The target is a DUF6883 domain-containing protein. Its site combines a partly hydrophobic sheet, neighbouring helices rich in charged residues, and a loop bearing a phenylalanine.

Target sequence: MKLSAETVISEDKLVRYLLVPQLRGDKSSFLRRSGYELSNAAHLLRDMRDQILPLDAIPLERNQFGQYYEIRGALKGPNGTILSVRTIWMTEHLSGTTKFITLIPDNGR

Starting 89-residue minibinder: QSALEKAVDEIIAILKDIEKAYDFFAHAEYVAKFESGKYSQKAFRDALLNTAAAYVKDEDDLKELKDIIKKTELNLSQIQSELKKLAKQ

All structures and binding outcomes here were computed, and none was checked by experiment.

## Variant 1: Y30M

Y30M was predicted to be beneficial and became the running best. On binder helix 2, methionine kept tyrosine's packing against target Tyr68 and Ile88 but traded Thr102 for Ile101. A flexible, nonpolar chain probably suited this patch of sheet, even though nearby hydrogen bonds were lost.

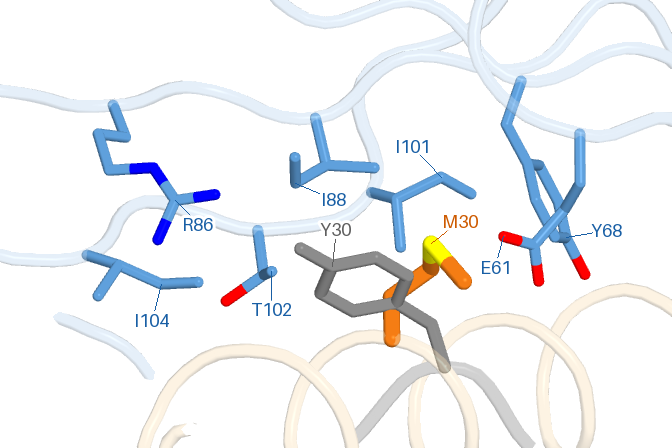
Y30M near target Tyr68, Ile88 and Ile101, with the old side chain gray, the new one orange and target residues blue. Dashes in these pictures mark polar contacts in a single prediction; some don't hold up in repeat predictions, and the text doesn't count them.

## Variant 2: D23E+N50D

Computed binding went up with D23E+N50D, and both changes were kept. Binder Glu23 retained the salt bridges to target Lys13 and Lys99 and added packing against Lys99. On helix 3, Asp50 gave up contact with target Tyr17 and replaced a hydrogen bond to the Arg24 backbone with a salt bridge. Longer reach or the added charge could have helped.

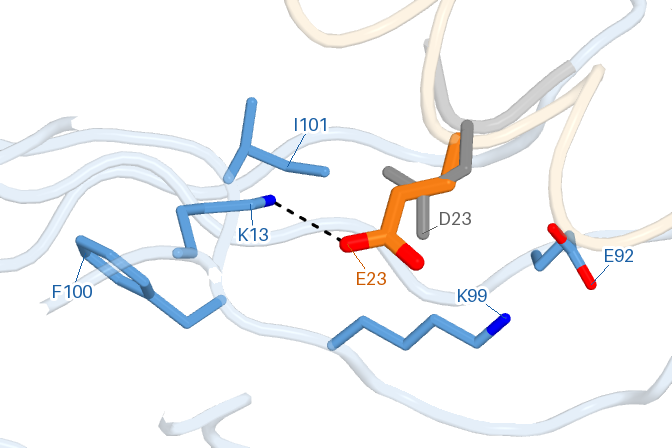
D23E beside target Lys13, Glu92 and Lys99.

## Variant 3: I18V+E23D+T51V

I18V+E23D+T51V was predicted to be deleterious. Shortening binder residue 23 cost the salt bridge to target Lys13, a plausible but unisolated cause. Residue 18 lost only a glancing contact with target Leu94, and Val51 lay against target Tyr17 as threonine had.

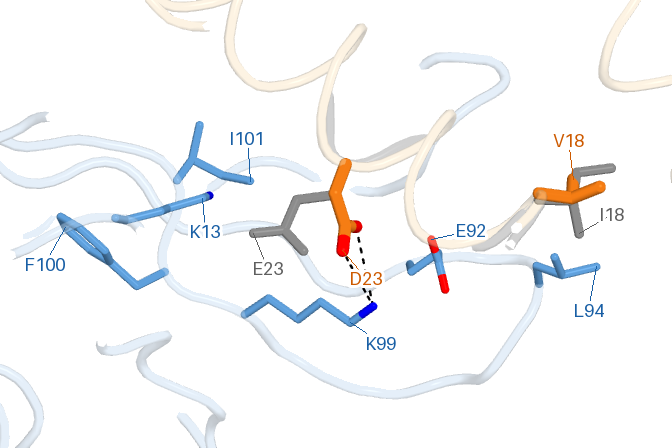
E23D and I18V with target Lys13, Leu94 and Lys99.

## Variant 4: E19Y

E19Y sent computed binding sharply down. Although close to the target's acidic Glu92, binder Glu19 on helix 2 had hydrogen-bonded to target Ser95 and paired with Lys99. Tyrosine cannot supply that charge, but the variant could not be placed reliably, so its contacts were unknown.

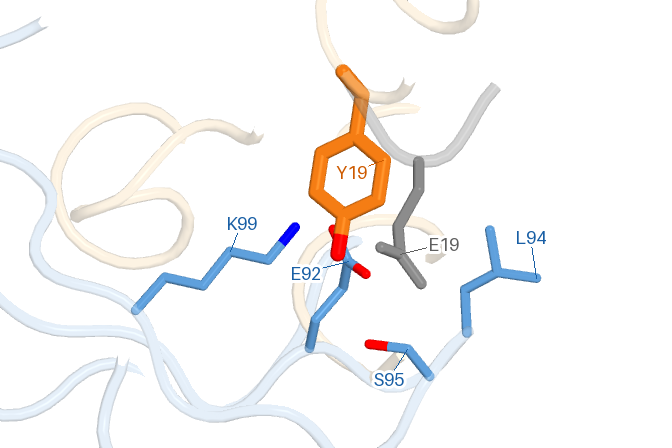
E19Y overlaid on the earlier pose, near target Glu92, Ser95 and Lys99.

## Variant 5: Y22Q

Y22Q was predicted to be strongly deleterious. The binder's helix 2 tyrosine had spanned target Phe65, Glu92 and Leu94, whereas glutamine reached only Phe65. The binder shifted and its Glu23 lost target Lys13, suggesting that the ring steadied this version of the interface.

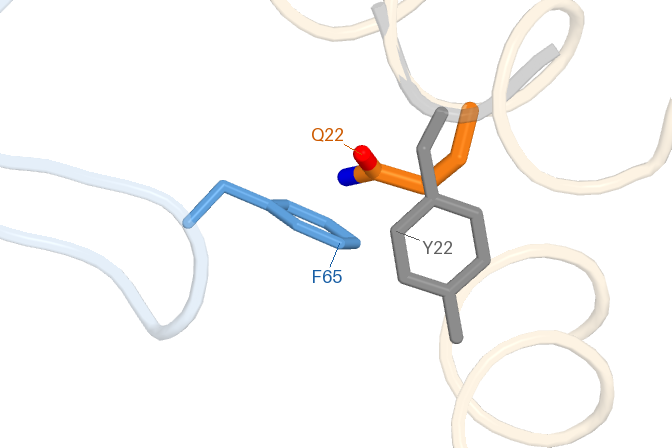
Y22Q by target Phe65, with the old binder overlaid on the new pose.

## Variant 6: E23Y+A26S

With E23Y+A26S, computed binding went far down. Binder Tyr23 rested on target Phe65 instead of bridging to Lys13 and Lys99. Binder Ser26 kept target Phe65 but lost alanine's contacts with Tyr68 and Met90. Either the missing charge or a hydroxyl in a snug nonpolar spot could have been responsible.

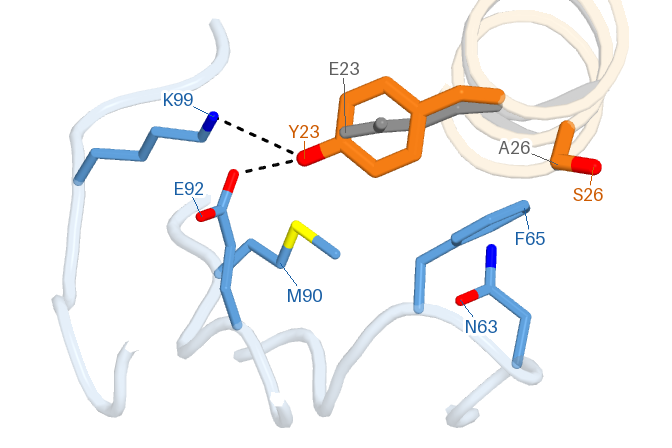
E23Y+A26S near target Phe65, Met90 and Lys99, with the old binder overlaid on the new pose.

## Variant 7: Y22Q+V31E+Y39F

Y22Q+V31E+Y39F was predicted to be beneficial, and all three entered the running best. Binder Val31 had only grazed target Tyr17, while Glu31 hydrogen-bonded to Tyr17 and Thr102 and formed a salt bridge with Lys27, which binder Glu35 gave up. Binder Gln22 again touched only target Phe65, and loop residue 39 made no lasting contact. Since Y22Q alone had fared badly, the new polar network plausibly compensated, although V31E was never tried separately.

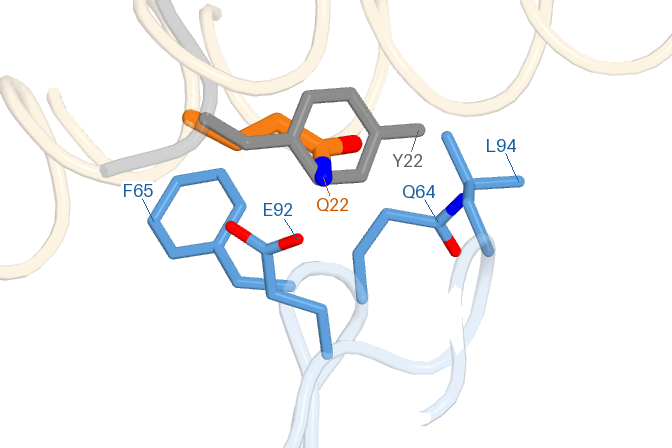
Y22Q with target Phe65, Glu92 and Leu94.

## Variant 8: E19Y+N75K+S81T

Computed binding went down steeply with E19Y+N75K+S81T. Binder positions 75 and 81 stayed off the interface, and Tyr19 merely brushed target Phe65. By now, Glu19 showed only an unfavorable proximity to target Glu92, so its own contacts did not explain the drop.

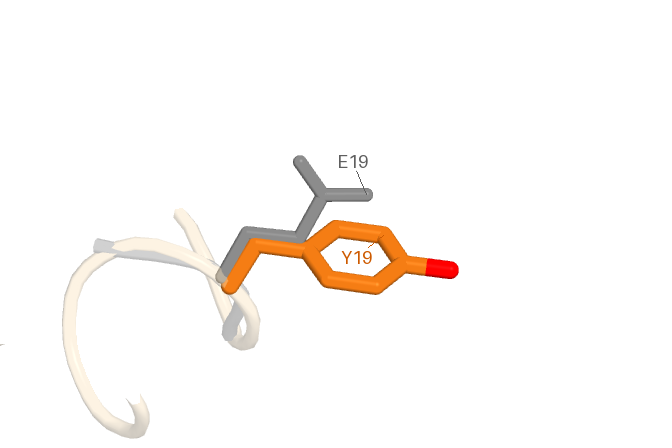
E19Y, with the old binder overlaid on the new pose and no target residue close enough to draw.

## Variant 9: D50E

D50E was predicted to be deleterious. Binder Glu50 still lay against target Arg24 but lost aspartate's salt bridge. The charge was unchanged, so the longer chain may have fitted this loop less well.

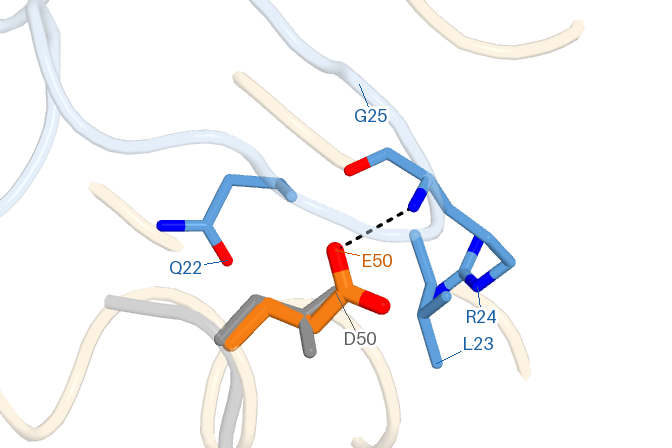
D50E beside target Gln22 and Arg24.

## Variant 10: E19Y+D50E

E19Y+D50E brought computed binding far down. The binder shifted, and Glu50 left target Arg24 for Lys13, Tyr17, Lys27 and Thr102. Binder Tyr19 scarcely reached target Phe65, and Glu23 lost its bridge to target Lys13. The new contacts apparently did not make up for the original arrangement.

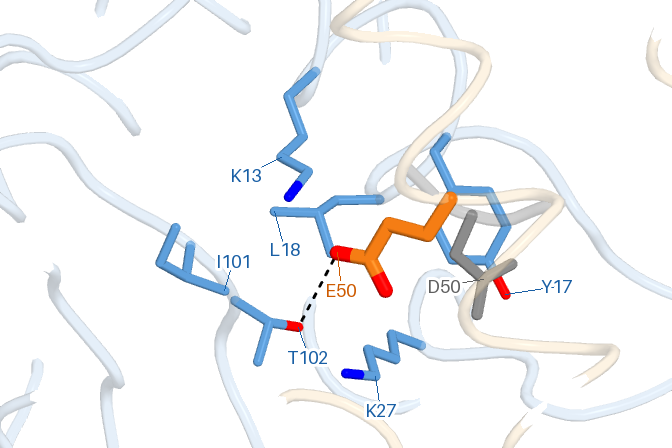
D50E near target Lys13, Tyr17 and Lys27, with the old binder overlaid on the new pose.

## Variant 11: E19Y+A87L

E19Y+A87L was predicted to be highly deleterious. Binder residue 87, on helix 5, made no steady contact in either form, and Tyr19 again only skimmed target Phe65. Binder Glu29 and Gln80 lost packing against target Tyr68 and Gln64, respectively. Given its result alone, E19Y was the likelier cause.

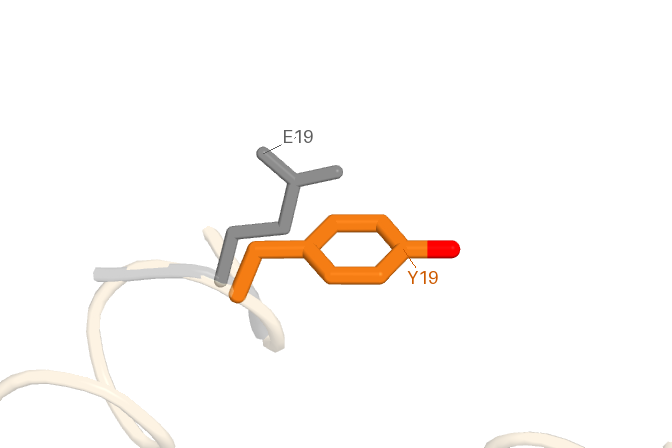
E19Y, with the old binder superimposed on the new pose and no target residue within drawing range.

## Variant 12: L15I+D50E

Computed binding went down with L15I+D50E. Binder residue 15, on helix 1, remained outside the interface. This time Glu50 kept the salt bridge to target Arg24, so a broken bridge could not explain every D50E result. Binder Ala54 and Tyr55 lost packing against target Lys13, hinting that helix 3 sat less well.

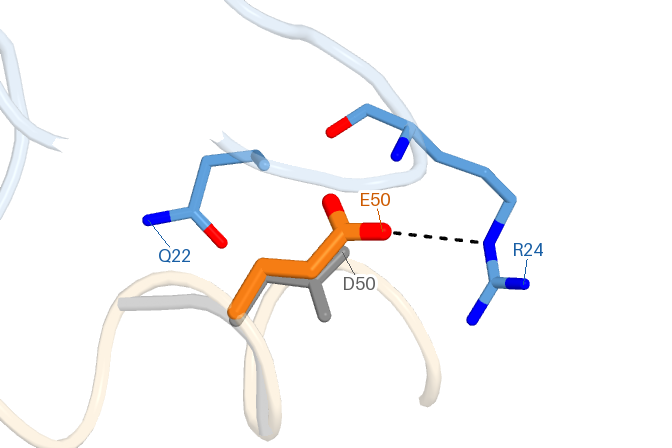
D50E with target Gln22 and Arg24.

## Variant 13: E19I+T51F

E19I+T51F was predicted to be strongly deleterious. Binder Ile19 removed the like-charge pairing with target Glu92 and touched Leu94, while Phe51 kept threonine's contact with target Tyr17. These contacts offered no clear explanation, and neither change was isolated.

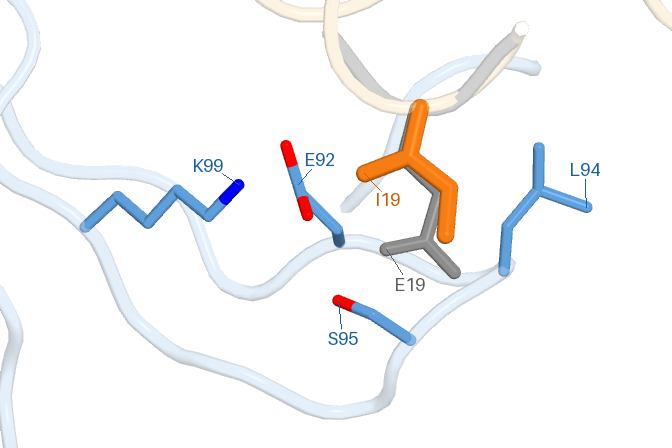
E19I near target Glu92, Leu94 and Lys99.

## Variant 14: E19W

E19W drove computed binding far down. Where glutamate had sat near target Glu92, tryptophan leaned on Phe65. Binder Ala26 lost target Met90, and binder Glu29 lost its hydrogen bonds to target Asn63 and Tyr68. The bulky ring may have pulled helix 2 out of position.

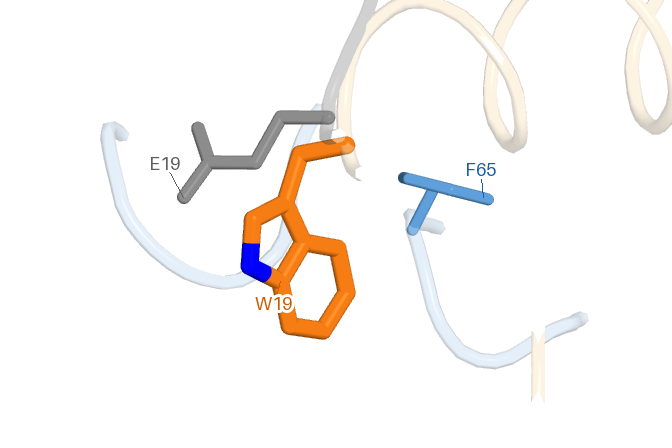
E19W by target Phe65, with the old binder overlaid on the new pose.

## Variant 15: K57E+Q80S

K57E+Q80S was predicted to be severely deleterious, and no dependable pose emerged. The binder's loop residue Lys57 had paired with target Asp12 and lain against Arg16, while Gln80 on helix 5 had covered target Asn63, Gln64 and Phe65. Charge reversal could have repelled Asp12, and serine was probably too short to replace glutamine.

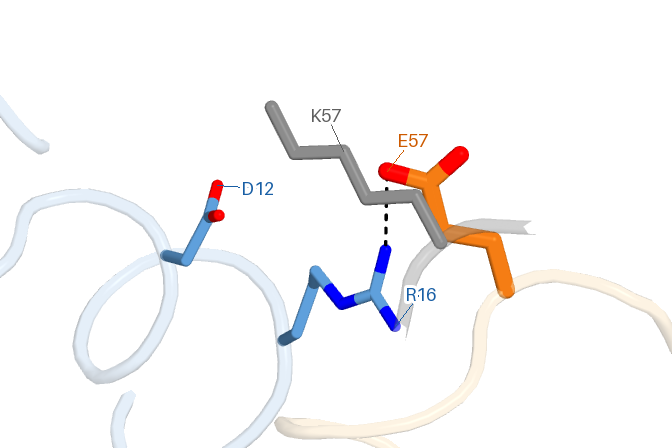
K57E with target Asp12 and Arg16.

## Variant 16: F25I+F34P

With F25I+F34P, computed binding went down. Binder residue 25 still touched target Phe65, but Pro34 lost phenylalanine's packing against target Arg86, Ile88 and Ile104. That loss, together with proline's tendency to distort helices, made F34P the likelier cause.

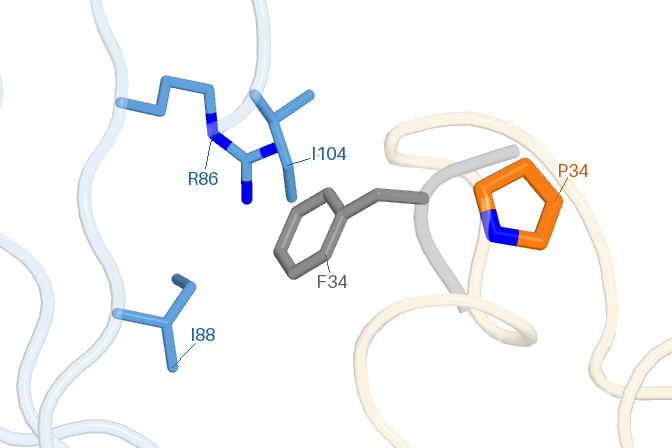
F34P with target Arg86, Ile88 and Ile104.

## Variant 17: K84P

K84P was predicted to be neutral and was not kept. Binder Lys84 had rested against target Gln64, which proline hardly reached. This contact near the end of helix 5 seemed to contribute little.

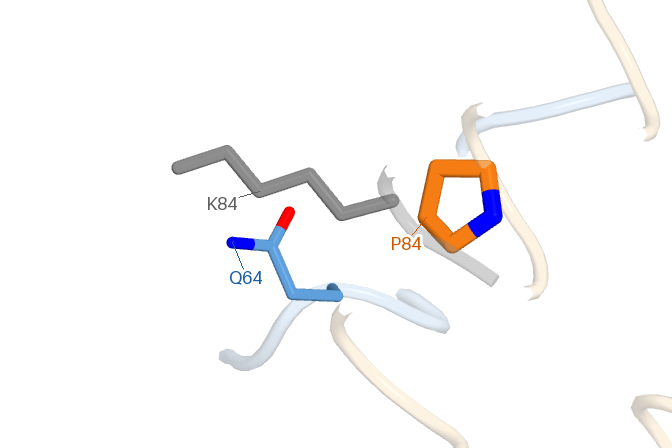
K84P beside target Gln64.

## Variant 18: Q80N

Computed binding went sharply down with Q80N. Binder Asn80 kept target Phe65 and made a backbone hydrogen bond with Gln64, but lost glutamine's packing against Asn63 and Gln64. Binder Glu29 also lost its hydrogen bond to target Asn63. With the amide preserved, side-chain reach was probably what mattered.

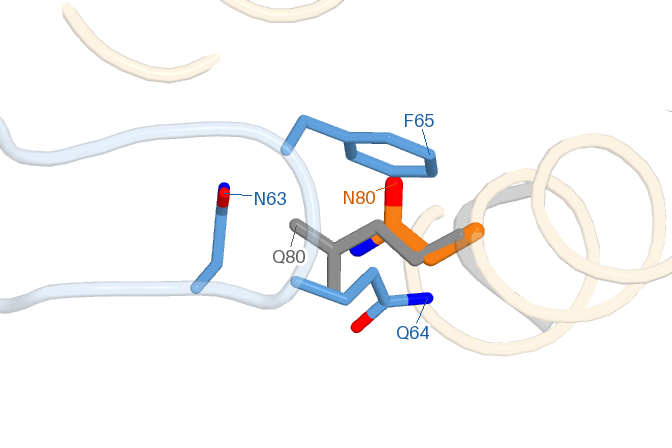
Q80N with target Asn63, Gln64 and Phe65.

## What the target favors

Variant 7 was the overall best, carrying Y22Q+D23E+Y30M+V31E+Y39F+N50D. Its computed binding was far better than the start's, and its interface was predicted with confidence.

Final sequence: QSALEKAVDEIIAILKDIEKAQEFFAHAEMEAKFESGKFSQKAFRDALLDTAAAYVKDEDDLKELKDIIKKTELNLSQIQSELKKLAKQ

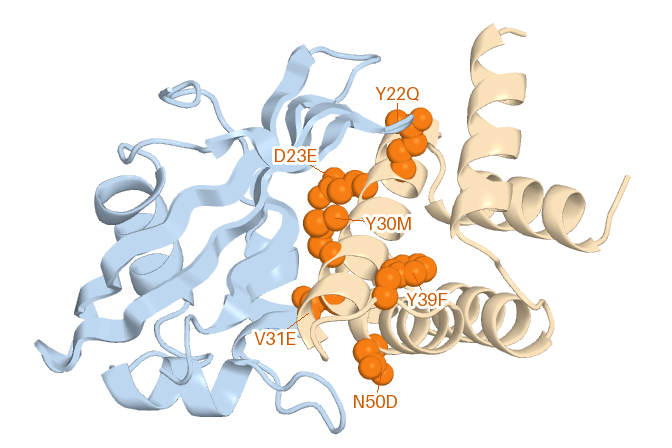
The final complex, with the target pale blue, the binder pale orange and side chains that differ from the start as orange spheres.

The predictions favored a nonpolar face on binder helix 2, with small Ala26, flexible Met30 and aromatic Phe34 against the target's sheet. Around it, they favored acids of suitable length: Glu23 for target Lys13 and Lys99, Glu31 for target Tyr17, Lys27 and Thr102, and the shorter Asp50 for target Arg24. Binder Lys57 opposite target Asp12 and Gln80 against the target's Phe65 loop completed the pattern, although several of these preferences rested on combined changes.

The predictions argued against shortening binder residues 23 or 80, lengthening 50, reversing the charge at 57, or placing proline at 34. Removing the ring at 22 was tolerated only alongside other changes. They consistently favored keeping Glu19: despite its sparse final contacts, every variant with an aromatic or branched nonpolar residue there was predicted to bind far worse.